# Tuning a helical minibinder against a GreA/GreB C-terminal domain protein

The starting design is a 94-residue minibinder that lays its third helix across the target, with some support from its fourth. The target is a transcription elongation factor GreA/GreB C-terminal domain-containing protein from Actinomycetes.

Target sequence: MTTESVWMTPAALERLEAELAELSRPGRTLTDTEQARATELRAIVRNAEVGLKPDDGLVEPGMRITVRFDDDAEPTSFLLGSRELADLDTSVDLDVYSPTSPLGAAITGHYVGDTVTYQAPNRAVQVTVLEAVPFG

Starting binder sequence: SAERAFREGVLRMIFEHEPPEEHVELLAELDYDAWQYLKVLVNRDRQKMEAERRRVEESGGDLERELREYRRKLEGELADKIRALYEVVREKSQ

Co-folded model of the target and the binder:
């Protein structure tokens, strides 16, 4: 099974590495649950990406995104990244949306200036990408 | 559950109190897509409140009164959207 690369902040990665190190401490006997977690952490850490994304206007994980919903006068900002990021790095002051959430999926892979449709349960919502800038 | 606590917290931010009991039952019935959209609406409303605060401060208006009135407007609109989302979810489960 292919594990997708996951962007995260350095603080988030350090926290995951610390958890893995604790589970890997010499002399430790792991429960089945802990062994599963350690295996999961090894995959996450191996595939982690940190650092600034290119400042090219592409909507991708690692970007601070600003959008306009429909014709609202006020834009909305958030960080595109894994759901775990908000828990792992408490210094992040933005709401975090994953690229697999309905909103995240609608805009990922688009560029600043694009307008897409977010299919909410009761209506189609127009989403215009106003900003996509590297977070860091 | 953590998911339920998150949902309740979201609505408390808008209403400043615990949600009315009738809405608590409606919230429990929302599915993943409805809750994801509700999260979008709450985040949008929070940022609208911040923008309105700045606008009233810059204009020299009555900050407390104008923000209270604007918050009530947003809360009413959100309540209507929650009710509409519940009806969509209820129709799908029939």
């Amino acid at each position: 099974m292919t594990t997708e690369s996951v962007w995260m902040t350095p603080a988030a990665l350090e926290r995951l590495e610390a958890e893995l190190a604790e589970l890997s401490r010499p002399g430790r006997t792991l429960t089945d649950t802990e062994q599963a977690r350690a295996t999961e952490l090894r995959a996450i850490v191996r595939n982690a990406e940190v650092g600034l994304k290119p400042d090219d206007g592409l909507v991708e994980p690692g970007m601070r995104i600003t959008v306009r919903f429909d014709d609202d006068a006020e834009p909305t900002s958030f960080l595109l990244g894994s759901r775990e990021l908000a828990d792992l790095d408490t210094s992040v002051d933005l709401d975090v949306y994953s690229p697999t959430s309905p909103l995240g999926a609608a805009i990922t892979g688009h560029y600043v200036g694009d307008t897409v449709t977010y299919q909410a349960p009761n209506r189609a919502v127009q989403v215009t990408v106003l900003e996509a800038v590297p977070f860091g | 559950s953590a998911e339920r606590a998150f949902r309740e917290g979201v609505l408390r931010m808008i209403f400043e109190h615990e949600p009315p009991e009738e809405h608590v039952e409606l919230l429990a019935e929302l599915d993943y897509d409805a809750w994801q959209y509700l999260k979008v609406l709450v985040n949008r409303d929070r940022q609208k409140m911040e923008a309105e605060r700045r606008r009233v401060e810059e204009s020299g208006g009555d900050l407390e009164r104008e923000l209270r009135e604007y918050r009530r407007k947003l809360e009413g609109e959100l309540a209507d959207k929650i009710r509409a989302l519940y009806e969509v979810v209820r129709e799908k489960s029939q």

Every structure here is a model, and every effect on binding comes from a calculation rather than a measurement.

On helix 3, binder Y32 and Q36 rest on target P102, while binder Y37 lies against target Y118, A120, P121 and V125. Binder V40 sits in a hydrophobic patch formed by target F69, Y97, L103 and Y118. Farther along, the surface turns acidic, and binder R44, R46 and R55 pair with target D72, D95 and E74, respectively. From helix 4, binder L85 and V88 lean on the target loop around P121.

All mutations are in the binder. Each round builds on the best design so far, called the reference, and is compared with it.

## Round 1: Q36M

Binder Q36, which rests on target P102, becomes methionine. Scoring of Q36M places its predicted binding far below the reference, so the starting design stays.

The variant has no reliable modelled placement, leaving no new contacts to read. Methionine has similar reach to glutamine but lacks the amide, which suggests that a polar tip matters here.

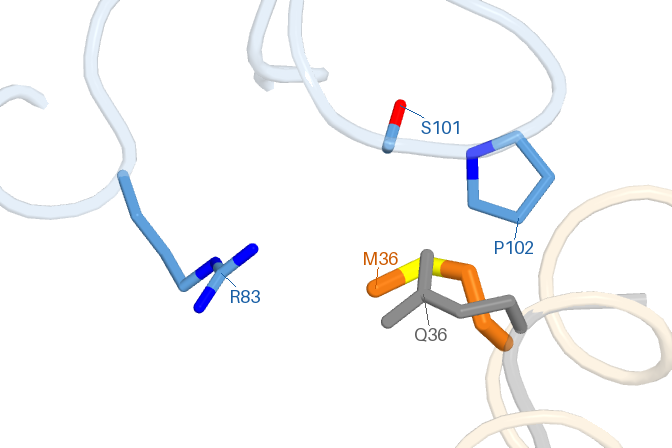
Q36M overlaid on the earlier pose near target R83, S101 and P102, with the old side chain gray, the new one orange and target residues blue. Dashes in these pictures mark polar contacts in a single prediction; the discussion ignores those that don't recur across predictions.

## Round 2: A34I, V40I and R46E

Binder A34 grazes target P121, V40 occupies the hydrophobic patch, and R46 pairs with target D95. As long as these mutations are included, the binder is expected to fall far short of the reference, and they are dropped.

No convincing complex emerges. The larger isoleucines may crowd the interface, and glutamate may repel target D95, but their effects cannot be separated.

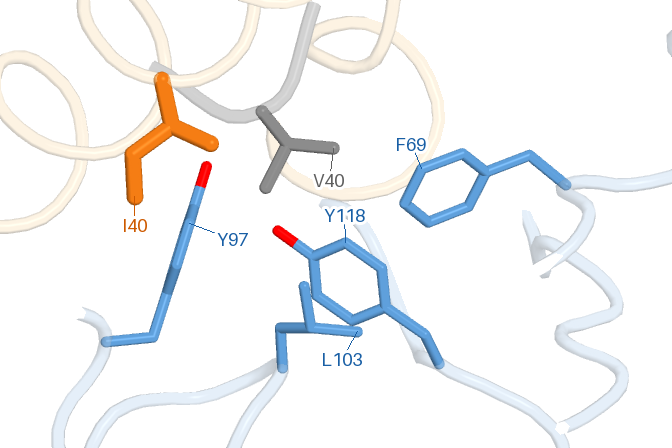
V40I superimposed on the earlier pose among target F69, Y97, L103 and Y118.

## Round 3: R44G, Q47M and R55H

Binder R44 and R55 form salt bridges with target D72 and E74. Binder Q47 touches target T76 and hydrogen bonds to the backbone of target S77. This variant's predicted affinity sinks far below the reference.

Its position on the target is uncertain. Removing positive charge beside an acidic loop is a plausible cause, and glycine may also destabilize the helix.

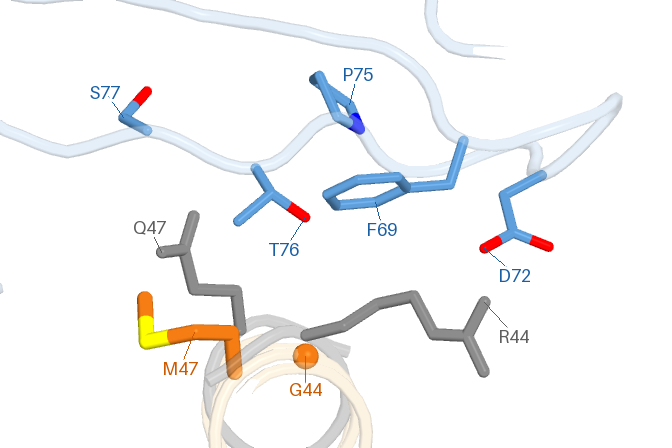
Q47M and R44G laid onto the earlier pose, with target F69, D72, P75, T76 and S77.

## Round 4: Q36I, Q47I and A51L

Binder Q36, Q47 and A51 lie against target P102, T76 and E74, respectively. Modelled binding after these mutations is much worse than that of the reference, so none is kept.

There is no dependable pose to inspect. All three put branched hydrophobic groups near polar parts of the target, possibly covering groups that would rather contact water or a polar partner.

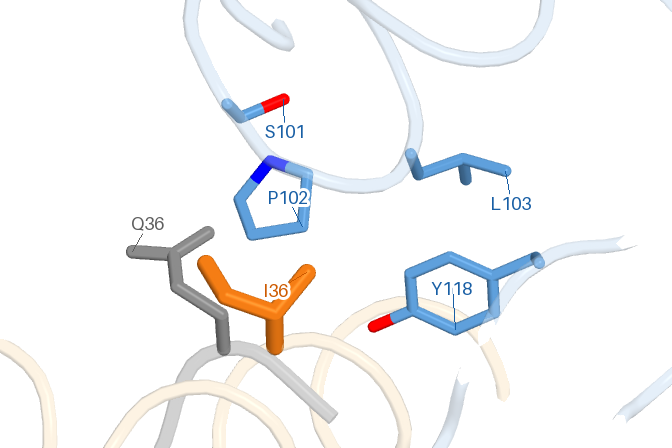
Q36I beside target S101, P102, L103 and Y118.

## Round 5: Q47Y

This time binder Q47, the contact to target T76 and the S77 backbone, changes alone. Scoring puts Q47Y far below the reference in predicted binding.

The model cannot place the variant with confidence. Tyrosine's long, rigid side chain may fit poorly beside this target strand. The starting design remains the reference.

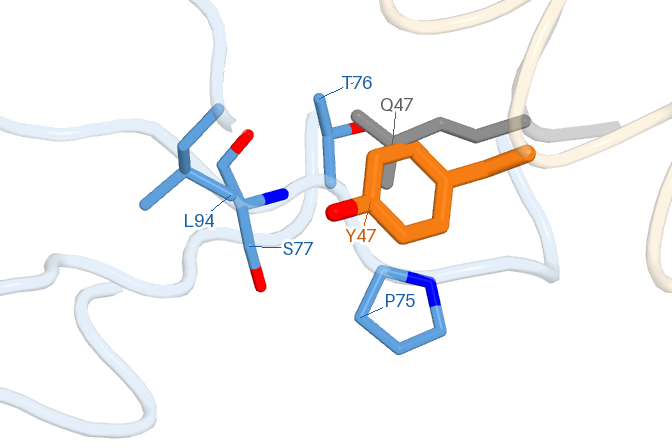
Q47Y with target P75, T76, S77 and L94.

## Round 6: A51R

Binder A51 offers only a methyl group to target E74. With arginine there, the binder is predicted to outbind the reference, and A51R is carried forward.

R51 still lies against target E74, but adds a salt bridge to it and a hydrogen bond to the backbone of target P75. Binder R44 also gains a bridge to target D71, though binder R46 loses its own to target D95. The likely benefit is a long, positive hydrogen bond donor facing the acidic loop.

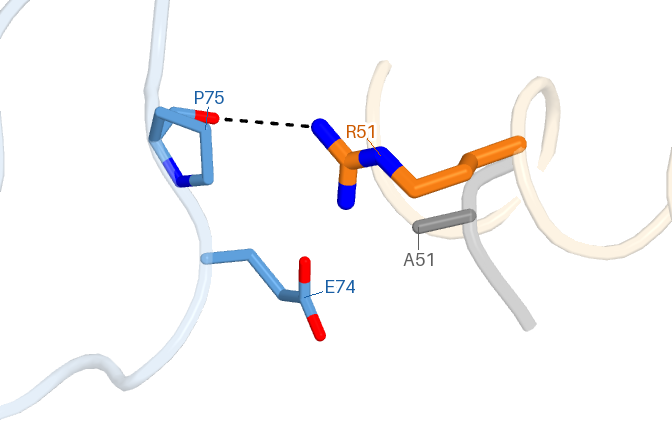
A51R next to target E74 and P75.

## Round 7: D33L and R51K

In the new reference, binder D33 touches target P102, and binder R51 holds target E74 and P75. The double variant's computed affinity drops far below the reference.

No trustworthy pose results, even though lysine preserves the charge. It may miss arginine's hydrogen bonding geometry, or leucine may be a poor substitute for the small, polar aspartate.

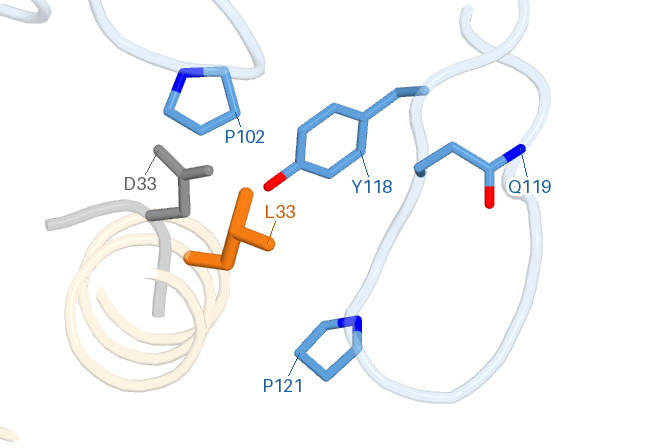
D33L near target P102, Y118, Q119 and P121.

## Round 8: D33T, Q47G and K81L

Binder D33 meets target P102, Q47 meets target T76 and S77, and K81 on helix 4 lies against target D71. Predicted binding after these mutations is far weaker than that of the reference, and they are discarded.

The binding arrangement is unresolved. Threonine and glycine are relatively poor helix formers, and K81L removes a positive charge beside an aspartate, so any of them could contribute.

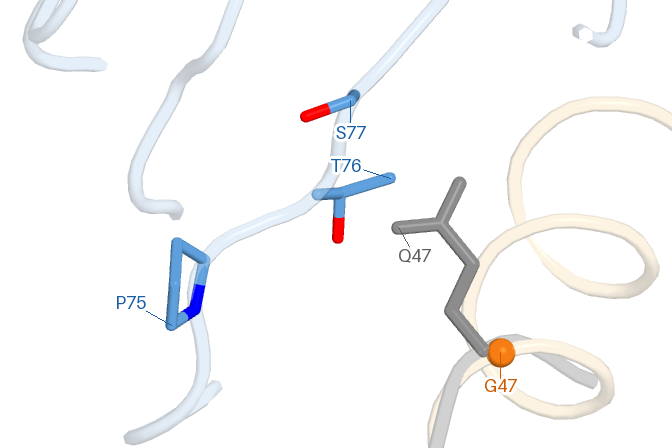
Q47G overlaid on the earlier pose beside target P75, T76 and S77.

## Round 9: Q36E

Binder Q36 now rests on target S101 and P102. Scoring of Q36E places its predicted binding above the reference, so it joins A51R.

E36 keeps the contact with target P102 and forms a salt bridge with target R83. Elsewhere, the bridge from binder R46 to target D95 returns. Glutamate has almost the shape of glutamine, so it probably preserves the fit while adding a complementary charge, which methionine and isoleucine cannot offer.

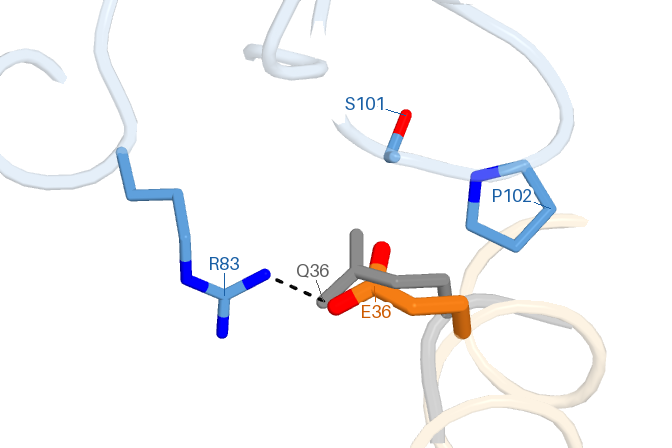
Q36E with target R83, S101 and P102.

## Round 10: Y37F and D45Y

Binder Y37 lies on target Y118, A120 and P121, while binder D45 has no lasting target contact. As long as both mutations are included, the binder is expected to outbind the reference, and both are kept.

F37 retains those contacts and also reaches target P102, whereas Y45 still has no steady partner. A ring without a hydroxyl may settle better between the target's prolines, although this round alone cannot divide the credit.

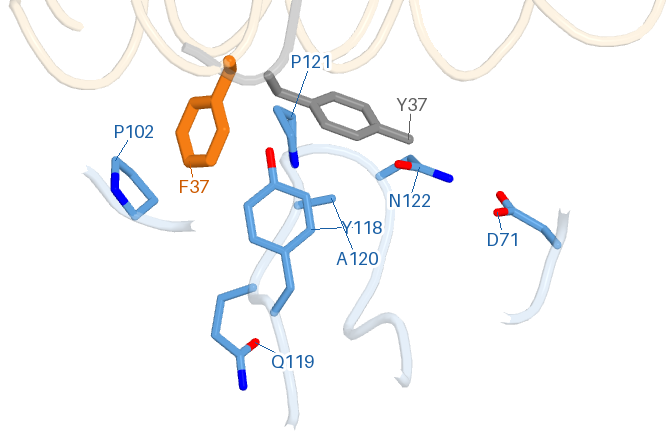
Y37F among target residues including P102, Y118, A120 and P121.

## Round 11: H17N, F37Y and E52K

Binder F37 touches target P102, Y118, A120 and P121. Neither H17, in a binder loop, nor E52, on helix 3, engages the target consistently. The variant's predicted affinity sinks below the reference.

The restored Y37 loses target P102, and N17 and K52 make no steady contacts. The lost packing is a candidate cause, but the other mutations cloud the comparison.

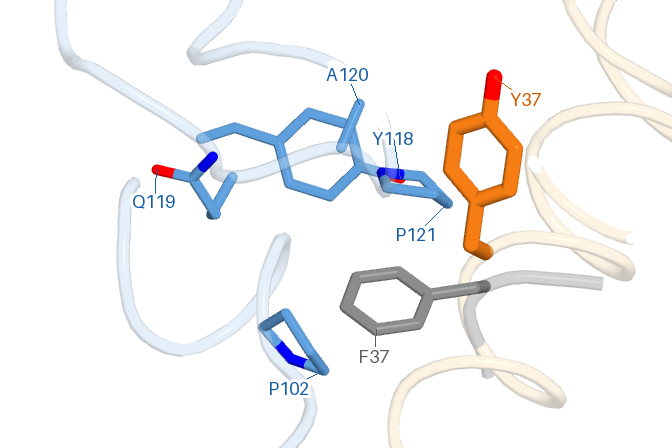
F37Y beside target P102, Y118, A120 and P121.

## Round 12: F37Y

Binder F37, which spans target P102 and the Y118 to P121 stretch, now reverts alone. Computed binding after F37Y is worse than that of the reference.

Y37 again holds target Y118, A120 and P121 without reaching P102. This isolates the hydroxyl as a cost in this background, perhaps because it shifts the ring or is unfavorable to bury.

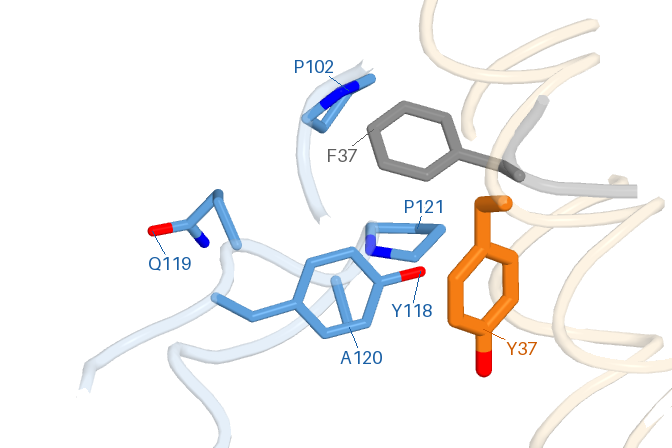
F37Y with target P102 and Y118 through P121.

## Round 13: H17N and F37Y

Binder H17 has no stable target partner, while binder F37 lies against target P102, Y118, A120 and P121. Scoring of the pair predicts weaker binding than the reference, which stays.

N17 gains no contact, and Y37 once more gives up target P102. The loop mutation apparently does not offset the reversion.

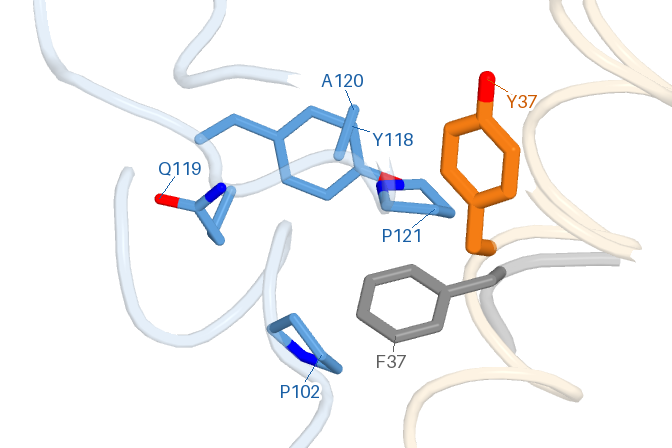
F37Y near target P102, Y118, Q119, A120 and P121.

## Round 14: E52K

This mutation reverses the charge of binder E52, which has no persistent target contact. With E52K included, the binder is expected to track the reference closely, and the mutation is not adopted here.

K52 finds no steady partner either. Binder R55 gains a salt bridge to target E74, while binder N43 loses its packing against target Y97, and these shifts may roughly cancel.

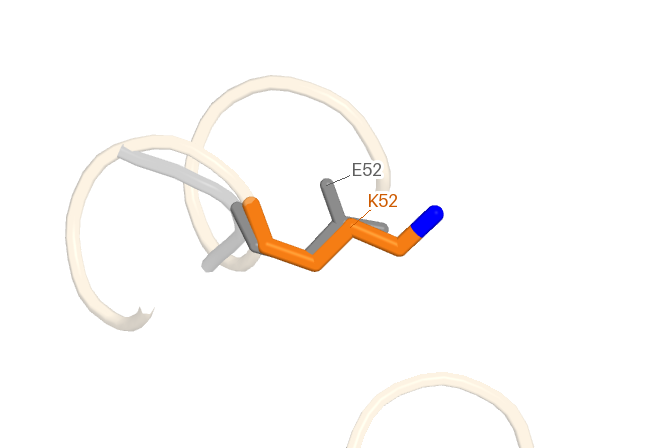
E52K, with no target residue close enough to be drawn.

## Round 15: F37Y and E66D

Binder F37 sits against target P102, Y118, A120 and P121, and binder E66 on helix 4 makes no regular contact. The variant's modelled affinity falls below the reference.

D66 stays out of the interface, and Y37 loses target P102 as before. A new hydrogen bond from binder Y32 to target R83 seems insufficient to compensate.

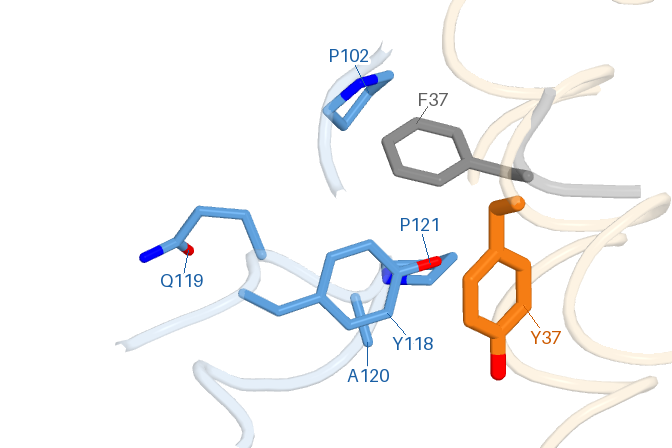
F37Y alongside target P102, Y118, A120 and P121.

## Round 16: V40W and A84V

Binder V40 nestles among target F69, Y97 and L103, and binder A84 touches target P121 and N122. Predicted binding after enlarging both is far worse than that of the reference.

The variant has no credible docked arrangement. Tryptophan may overfill a site suited to valine, which would fit the earlier loss involving V40I, but neither mutation is tested alone.

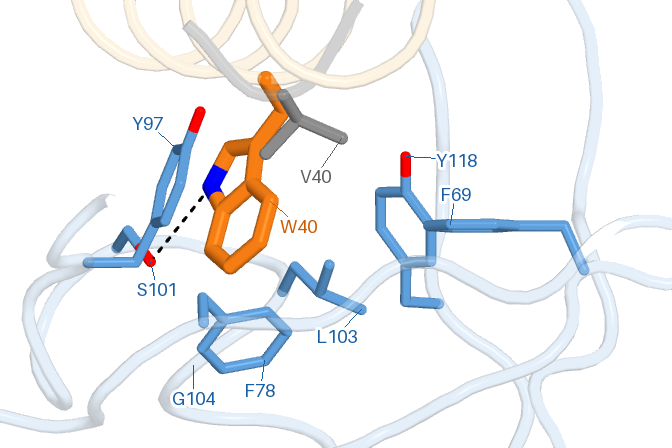
V40W surrounded by target residues including F69, F78, Y97, L103 and Y118.

## Round 17: F37Y, Q47H and E52K

Binder F37 contacts target P102, Y118, A120 and P121. Binder Q47 lies along target T76 and S77, bonding to the latter's backbone, and binder E52 has no steady partner. Scoring places this combination above the reference in predicted binding, and all three are carried forward.

H47 trades the strand contacts for a hydrogen bond to target D95. Y37 loses target P102, K52 remains unengaged, and binder V40 no longer touches target F69. Since F37Y alone is unfavorable and E52K alone is neutral, Q47H is the likeliest source of the gain, though it is never isolated and may depend on the others. Histidine is more compact than tyrosine, and its ring NH suits a carboxylate partner.

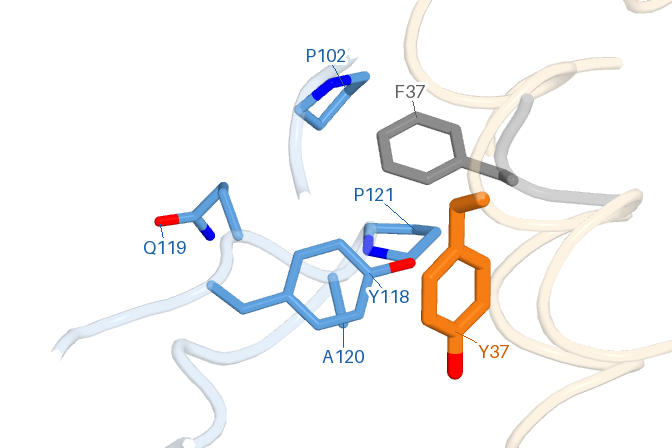
F37Y shown with target P102, Y118, Q119, A120 and P121.

## Round 18: E36S, A84K and L85F

Binder E36 pairs with target R83 and rests on target S101 and P102. Binder A84 and L85 touch target N122 and P121, respectively. As long as these mutations are included, the binder is predicted to underperform the reference, so they are dropped.

S36 has no salt bridge and only brushes target S101 and P102. K84 and F85 keep their predecessors' partners, and binder V88 gains contact with target P121. The lost charge pair is the simplest explanation, though the bulkier helix 4 residues may share the blame.

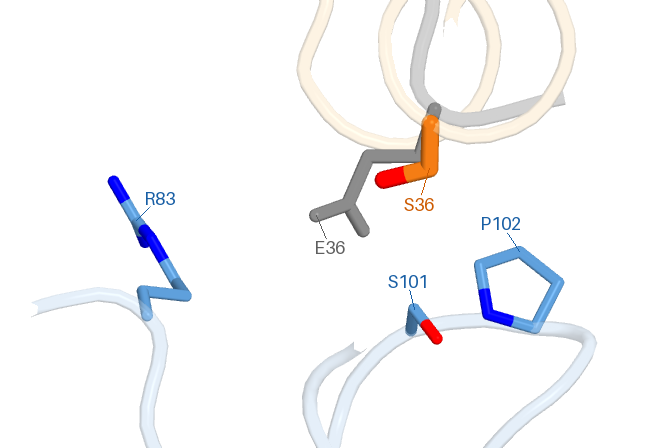
E36S beside target R83, S101 and P102.

## The resulting design

The best design is the one from round 17. It carries Q36E, D45Y, Q47H, A51R and E52K, with position 37 back at tyrosine. Its modelled interface is confident, and its predicted binding is far better than that of the start.

Final binder sequence: SAERAFREGVLRMIFEHEPPEEHVELLAELDYDAWEYLKVLVNRYRHKMERKRRRVEESGGDLERELREYRRKLEGELADKIRALYEVVREKSQ

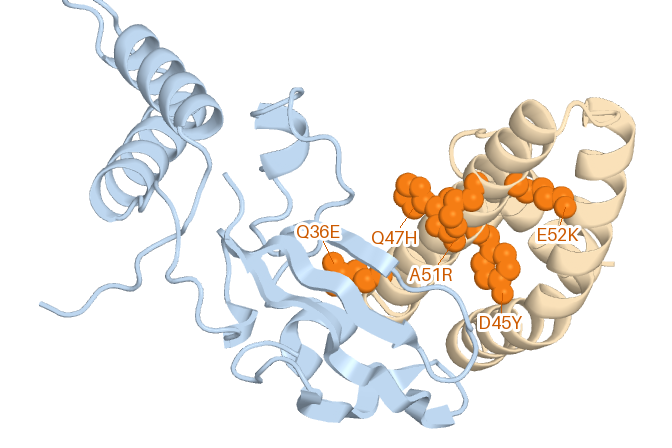
The whole final complex, with the target pale blue, the binder pale orange and side chains that differ from the start as orange spheres.

## What this target wants from a binder

The predictions favor a helix with a snug hydrophobic center and matched charges on either side. In the center, a small side chain like binder V40 meets target Y97 and L103, and an aromatic ring at binder position 37 covers target Y118, A120 and P121. Phenylalanine beats tyrosine there in the direct comparison, but is untested alongside H47.

On one side, the models favor glutamate at binder position 36 for target R83, with binder D33 beside target P102. On the other, they favor positive residues, with binder R44, K48, R51 and K81 engaging the target's D71, D72 and E74 loop. Binder N43 and H47 supply hydrogen bonds to target Y97 and D95, while binder A84 and L85 rest on target N122 and P121.

The predictions argue most directly against methionine at binder position 36 and tyrosine at 47. Combined mutations also caution against other nonpolar replacements at those sites, shortening E36, replacing D33, enlarging V40, putting glycine in helix 3, and removing positive charge from the face that meets the acidic loop.